# Mutating a minibinder against a glyoxalase-like protein

The target is a glyoxalase-like domain-containing protein from Actinomycetes.

Target sequence: MGIRYQVVIDTPDPNELARFWAQALGYEVENHTPLLHRMMDSGEIAADRVVRDGDRLYWLDFSAIREPQAPVDETTGIANGDRIVFQLVPEPKTAKNRLHLDVEVGPERRATEVIRLETLGATRLYDGDLGGEWTTMADPHGNEFCVQ

Starting binder sequence: GRRRRRLRPLDFEEFDALLREVSAHGFPSEEHRQLMLLLGALANERGARPHAEKFVEDPELLRALRRVARRAKNPEVRERAEAALELVDEVARE

Predicted structure:
Amino acid sequence: MGIRYQVVIDTPDPNELARFWAQALGYEVENHTPLLHRMMDSGEIAADRVVRDGDRLYWLDFSAIREPQAPVDETTGIANGDRIVFQLVPEPKTAKNRLHLDVEVGPERRATEVIRLETLGATRLYDGDLGGEWTTMADPHGNEFCVQ
Amino acid sequence: GRRRRRLRPLDFEEFDALLREVSAHGFPSEEHRQLMLLLGALANERGARPHAEKFVEDPELLRALRRVARRAKNPEVRERAEAALELVDEVARE
């Protein structure tokens, strides 16, 4: 039995980057509205750290995405299972990341998916040196990832 | 706005349908690419504006977009192409 882990991406705008990655992966942005209502009612979070969009509340400081089928704790909106968390940091990215995601779509879909990801705000950087077995891209905040 | 409501982000199948419709016109590969980038990005107007700028600057791209708006068989693709033309016109006036 191994210890579980979670991927966290530091970003200057967690909600913007979560929306990109949710669309990129076919994931859903987690809905933490029940938790945020309780924290606002108790005074544990200031109203200016929360954003309203329709009937939903979002943090300024965090967001997360989950697989559409992941079980969700309805009292918080937090998924149990694989998820990616986005955390607010003030610093801009200044160097190549030492970790990256591989977006696995297969060789027949790669070219189409690169275009789709560009329409979502990603930037194409270069192809792999084995004749295009992958394409390296940057997400809207400059985080490198590969499409293969 | 009303255009935003009708121009939500495309899911995988909707993107493939757009791709097939645009490909049916037989545009050269760079025109095809620029059309896909503009038409696919419209739900995010801030992200779409740099693509629209290329259409302002290139008459062949603009003609290609007008052809899609007139000739696409799928009415959703025609509507998306018309929204793209509106954005290009807005960018051109700036």
């Amino acid at each position: 039995m191994g210890i579980r882990y979670q991927v966290v991406i530091d970003t200057p705008d967690p909600n913007e980057l979560a929306r990109f990655w949710a669309q990129a992966l076919g994931y859903e942005v987690e809905n933490h509205t029940p938790l945020l209502h309780r924290m606002m009612d108790s005074g544990e979070i200031a109203a200016d750290r929360v954003v309203r969009d329709g009937d939903r509340l979002y943090w300024l400081d965090f967001s997360a995405i989950r697989e559409p089928q992941a079980p969700v704790d309805e009292t918080t909106g937090i998924a149990n299972g694989d998820r990616i968390v986005f955390q607010l940091v003030p610093e801009p990215k200044t160097a190549k990341n030492r970790l990256h995601l591989d977006v696995e779509v297969g060789p027949e879909r790669r070219a189409t998916e690169v275009i789709r990801l560009e329409t979502l705000g990603a930037t194409r950087l270069y192809d792999g040196d084995l004749g295009g077995e992958w394409t390296t891209m940057a997400d809207p905040h400059g985080n490198e990832f590969c499409v293969q | 706005g009303r255009r935003r409501r009708r121009l939500r982000p495309l899911d995988f199948e909707e993107f493939d349908a757009l791709l097939r419709e645009v490909s049916a016109h037989g545009f050269p590969s760079e025109e095809h690419r620029q059309l896909m980038l503009l038409l696919g990005a419209l739900a995010n107007e801030r992200g779409a504006r740099p693509h629209a700028e290329k259409f302002v600057e290139d008459p062949e791209l603009l003609r290609a977009l007008r052809r899609v708006a007139r000739r696409a068989k799928n009415p959703e693709v025609r509507e998306r192409a018309e929204a793209a033309l509106e954005l290009v016109d807005e960018v051109a006036r700036e």

All structures and binding outcomes here are computed predictions, and none has been measured in an experiment.

## Step 1: Phe15Leu

Is Phe15Leu tolerated without loss of predicted affinity?

Result: No, predicted affinity falls, and the starting sequence remains the working design. Phe15, in the binder's first helix, rests against the target's Thr112, Ile115 and Arg116, whereas the variant cannot be placed reliably on the target. Leucine is also hydrophobic, so the size or flat shape of the ring probably matters.

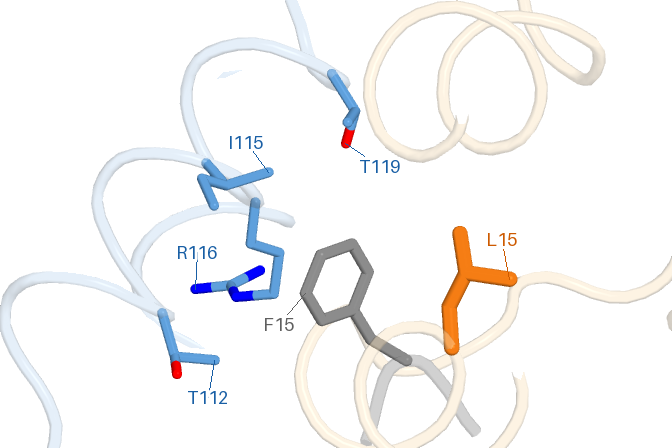
Phe15Leu overlaid on the earlier pose, with the old side chain gray, the new one orange, and target Thr112, Ile115, Arg116 and Thr119 blue. Here and below, any dashes link polar atoms that lie close in one sampled model; the text follows the consensus of the predictions, so the two can differ.

## Step 2: Asp16Tyr

Is the Asp16Tyr variant worth pursuing for binding?

Result: No, it is predicted to bind worse. Asp16, in the binder's first helix, forms a salt bridge with target Arg109, and no dependable complex emerges after the mutation. Tyrosine removes the negative charge and adds bulk, either of which might be responsible.

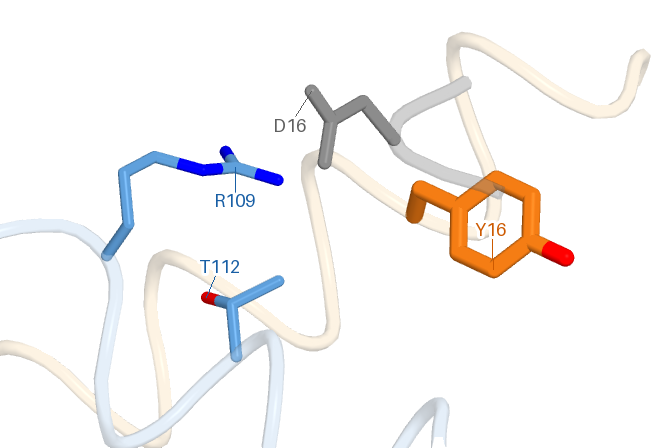
Asp16Tyr overlaid on the earlier pose, beside target Arg109 and Thr112.

## Step 3: Asp16Gly/Leu37Phe

Does Asp16Gly/Leu37Phe make the binder stick better to the target?

Result: No, modelled binding worsens. The binder gives up the carboxylate that pairs with target Arg109, while its second-helix Leu37, which lies against target Glu118, becomes a larger ring. The variant's position is uncertain. Glycine may loosen the first helix or phenylalanine may crowd the interface, but their effects cannot be separated.

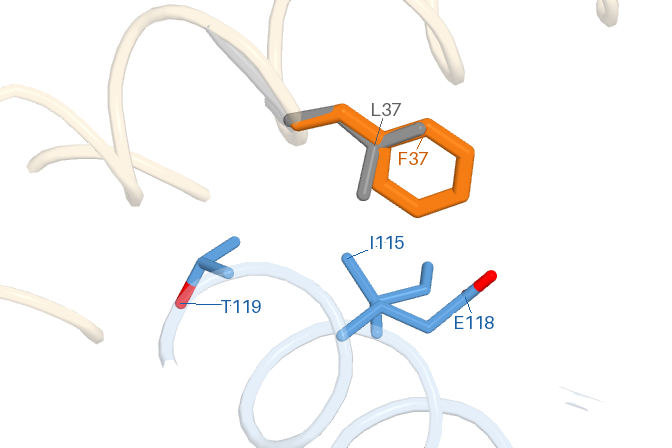
Leu37Phe overlaid on the earlier pose, near target Ile115, Glu118 and Thr119.

## Step 4: Pro9Leu/Leu37His

What is the binding consequence of Pro9Leu/Leu37His?

Result: Reduced binding is predicted. In the working design, loop residue Pro9 touches target Gln23 and Leu37 meets target Glu118; the variant has no trustworthy placement. Losing proline could make the loop more flexible, and histidine puts a polar ring where a hydrocarbon side chain was packing. Either could contribute.

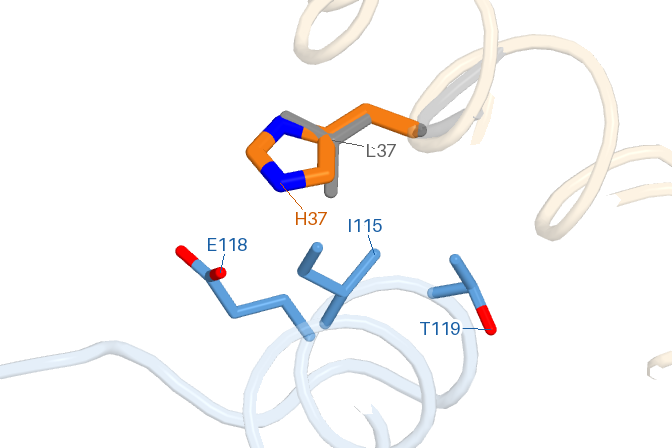
Leu37His overlaid on the earlier pose, near target Ile115, Glu118 and Thr119.

## Step 5: Phe12Asn/Phe15Asp/Arg33Gln

Can the binder take Phe12Asn/Phe15Asp/Arg33Gln without losing predicted affinity?

Result: No, computed affinity drops. Two first-helix rings disappear: Phe12, against target Gly26 and Arg116, and Phe15, against target Thr112, Ile115 and Arg116. In the second helix, neutralizing Arg33 removes a like charge near target Arg124 but sacrifices a salt bridge to target Glu118. No clear binding mode remains. Lost aromatic packing is a plausible cause, though no mutation can be singled out.

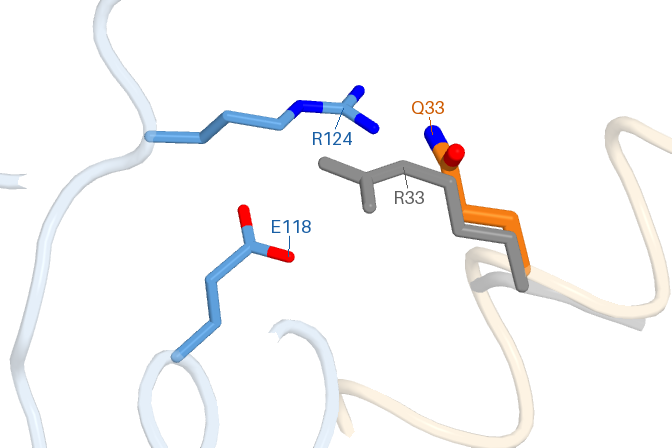
Arg33Gln overlaid on the earlier pose, with target Glu118 and Arg124.

## Step 6: Phe15Tyr/Gly40Thr/Ala41Tyr

Does Phe15Tyr/Gly40Thr/Ala41Tyr merit following up for binding?

Result: No, it is expected to bind more weakly. In the binder's second helix, Gly40 grazes target Thr119 and Ala41 sits against it. Both grow here, while the Phe15 ring gains a hydroxyl. Crowding near the target's threonine is possible, but the new contacts are too uncertain to show it.

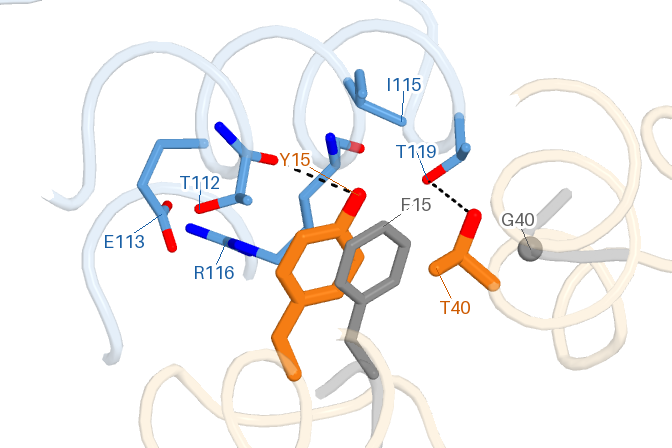
Phe15Tyr and Gly40Thr with target Thr112, Glu113, Ile115, Arg116 and Thr119.

## Step 7: Arg33Asn/Gly40His/Ala41Asn

Would Arg33Asn/Gly40His/Ala41Asn give the binder a better hold?

Result: No, its predicted hold weakens. Asparagine cannot reproduce the salt bridge from binder Arg33 to target Glu118, and the two small residues facing target Thr119 again become larger. With no reliable complex to inspect, lost charge and added bulk both remain candidate explanations.

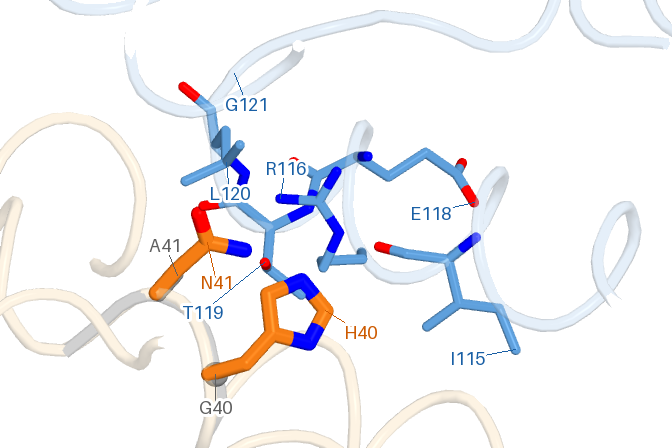
Gly40His and Ala41Asn overlaid on the earlier pose, with target Ile115, Arg116 and Glu118 through Gly121.

## Step 8: Arg33His/Ala41Ile

How does Arg33His/Ala41Ile affect binding?

Result: Computed binding is reduced, so the starting sequence is still the working design. Histidine is shorter than arginine and mostly neutral, making it a poorer partner for target Glu118. Branched isoleucine needs more room than alanine beside target Thr119. Either might explain why the variant finds no convincing fit.

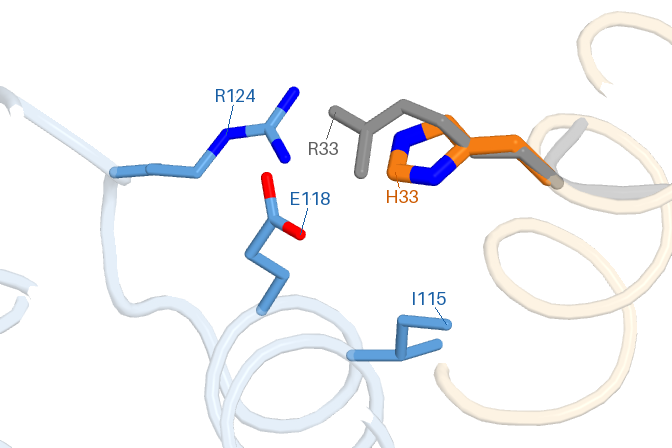
Arg33His overlaid on the earlier pose, with target Ile115, Glu118 and Arg124.

## Step 9: Ala41Ser

Is Ala41Ser tolerated without loss of predicted affinity?

Result: Yes, predicted affinity even improves, and Ser41 joins the working design. Like the alanine it replaces, it nestles against target Thr119. Serine stays small while adding a hydroxyl, which may suit the partly polar threonine. No new hydrogen bond is evident, however, so the contacts alone do not explain the gain.

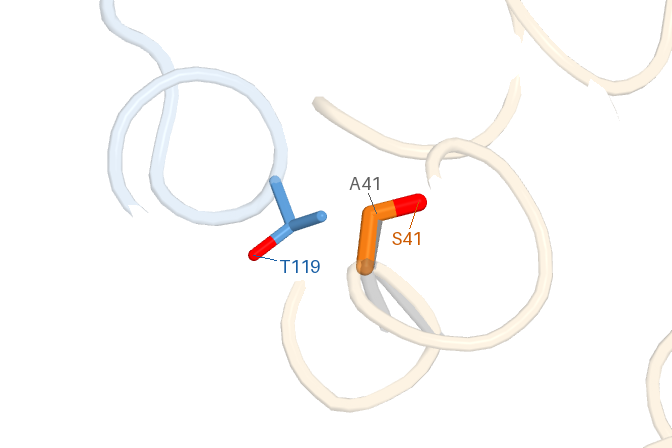
Ala41Ser beside target Thr119.

## Step 10: His32Thr/Leu38Val

Is the His32Thr/Leu38Val variant worth pursuing for binding?

Result: Yes, it is predicted to bind far better, and both mutations are kept. Neither second-helix position touches the target consistently, before or after, yet the interface shifts. Binder Phe12 leaves target Gly26 and Arg116 for Arg109, Thr112 and Glu113. Binder Asp16 loses its salt bridge to target Arg109, so that pairing appears dispensable here.

The smaller side chains may alter how the binder's helices settle together, letting the ring lie along the carbon-rich parts of its new neighbors. Neither mutation can be credited alone.

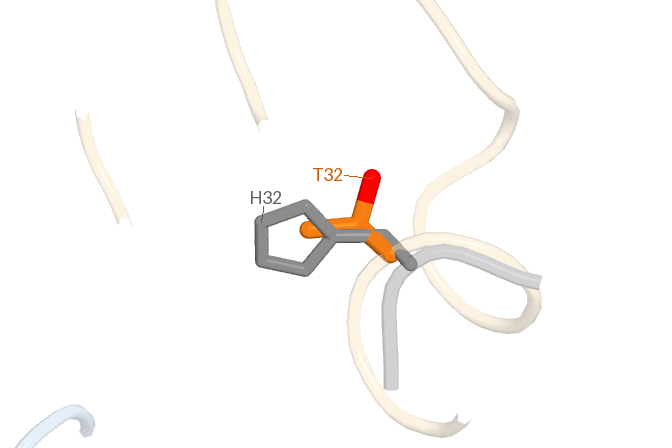
His32Thr, with no target residue near enough to draw.

## Step 11: Leu10Trp/Phe12Asp/Gly40Asn

Does Leu10Trp/Phe12Asp/Gly40Asn help the binder stick to the target?

Result: No, modelled binding is far worse. Aspartate replaces the ring lying on target Arg109, Thr112 and Glu113, and could repel that glutamate. The binder's loop residue Leu10 and second-helix Gly40, which only brush target Arg116 and Thr119 respectively, both gain bulk. The variant cannot be positioned with confidence, and any of the three could contribute.

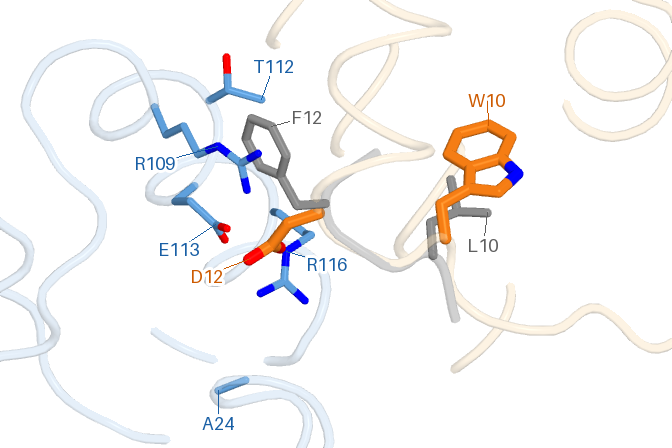
Phe12Asp and Leu10Trp overlaid on the earlier pose, with target Ala24, Arg109, Thr112, Glu113 and Arg116.

## Step 12: Pro9Ile/Asp11Tyr/Leu37Arg

What does Pro9Ile/Asp11Tyr/Leu37Arg mean for binding?

Result: Predicted binding is greatly reduced. In the working design's loop, Pro9 meets target Gln23 and Asp11 skims target Arg116, while second-helix Leu37 now rests on both Ile115 and Glu118 of the target. Arginine could in principle pair with that glutamate, but may suit the hydrophobic isoleucine poorly. The new arrangement is unresolved, and the loop mutations could matter as much.

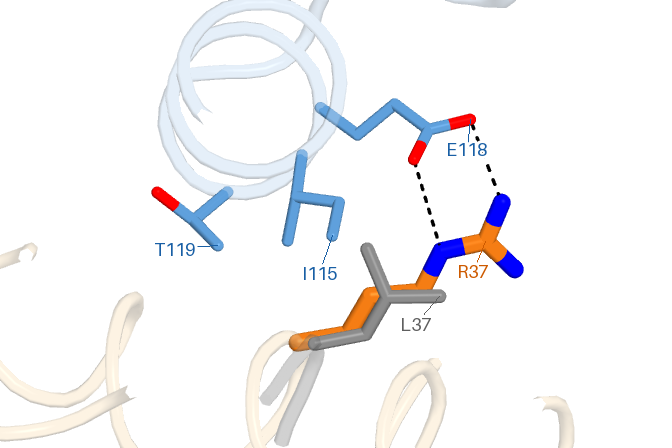
Leu37Arg with target Ile115, Glu118 and Thr119.

## Step 13: Ala24Arg

Can the binder accept Ala24Arg without losing predicted affinity?

Result: Yes, predicted affinity is about unchanged, and without a gain the working design keeps alanine. Neither side chain makes a lasting target contact from this first-helix position, which probably explains why extra length and charge matter so little.

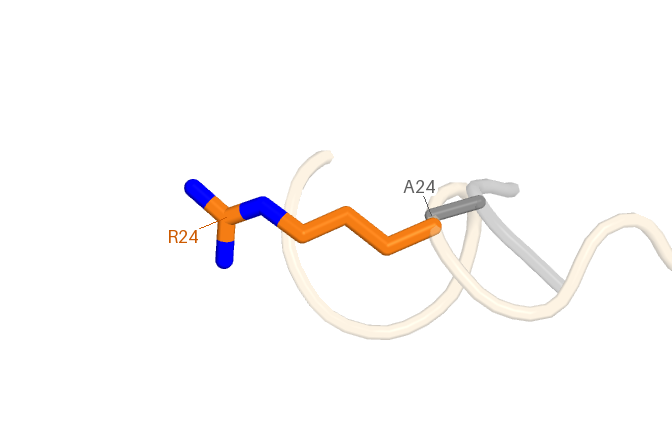
Ala24Arg, with no target residue close enough to show.

## Step 14: Arg6Gly/Ala43Gly/Arg78Lys

Is Arg6Gly/Ala43Gly/Arg78Lys worth taking further for binding?

Result: Yes, it is expected to bind better, and all three mutations enter the working design. Binder positions 6 and 43 lie in loops and position 78 in the fifth helix, and none engages the target steadily in either version. Elsewhere, binder Pro9 gains a hydrophobic contact with target Leu120. Added loop flexibility might permit this, though the individual contributions are unknown.

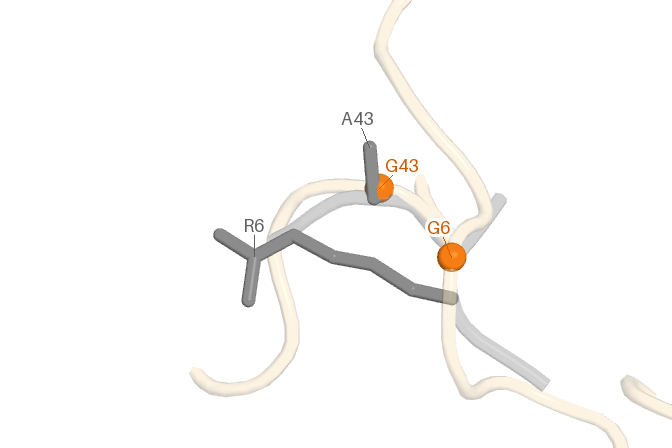
Arg6Gly and Ala43Gly, with no target residue within drawing range.

## Step 15: Gly40Thr

Does Gly40Thr make the binder stick better?

Result: No, predicted binding is much worse, and glycine stays. Binder Gly40 makes only glancing contact with target Thr119, yet threonine alone leaves the binder without a credible placement. There is probably too little room for a branched side chain. This fits the losses in steps 6, 7 and 11, where position 40 also grows alongside other mutations.

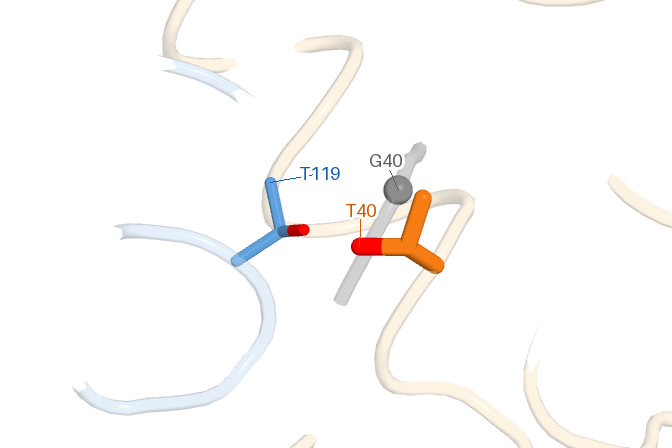
Gly40Thr beside target Thr119.

## The final design

The best design comes from step 14 and is predicted to bind far better than the start, with a confidently modelled interface. It carries Arg6Gly/His32Thr/Leu38Val/Ala41Ser/Ala43Gly/Arg78Lys.

Final sequence: GRRRRGLRPLDFEEFDALLREVSAHGFPSEETRQLMLVLGSLGNERGARPHAEKFVEDPELLRALRRVARRAKNPEVKERAEAALELVDEVARE

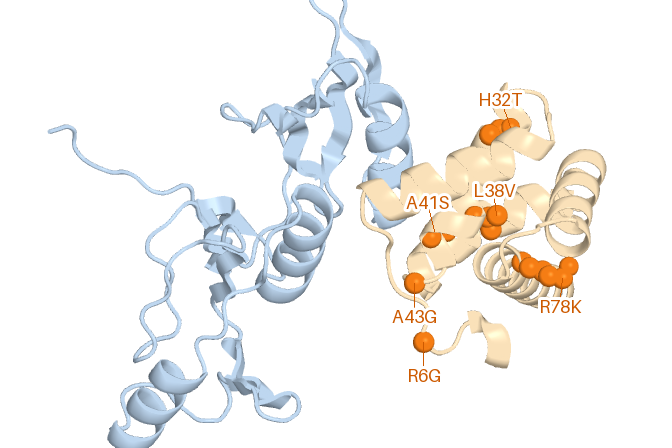
The final complex, with the target pale blue, the binder pale orange, and side chains that differ from the start as orange spheres.

## What this target wants from a binder

The predictions favor hydrophobic side chains laid along the target's helical stretch from Arg109 to Leu120. Binder Phe12 covers target Arg109, Thr112 and Glu113. Binder Phe15 covers target Thr112, Ile115, Arg116 and Thr119, and leucine is a poorer substitute at this position. Around these rings, binder Leu19 meets target Thr112, Leu37 meets target Ile115 and Glu118, and Pro9 meets target Gln23 and Leu120.

Polar contacts complete the modelled interface, although none is tested alone. The backbone of binder Leu10 hydrogen-bonds to target Arg116, and binder Glu13 and Arg46 form salt bridges with target Arg109 and Glu16 respectively.

Opposite target Thr119, the predictions favor small residues: glycine at binder position 40 and serine at 41. They disfavor threonine at 40 and, in the starting design, tyrosine at 16. On the weaker evidence of combined mutations, they also discourage bulk at 41 and replacing Pro9, Phe12 or Leu37. Overall, they favor preserving the packing residues while exploring positions outside the interface, where His32Thr/Leu38Val gives the largest predicted gain.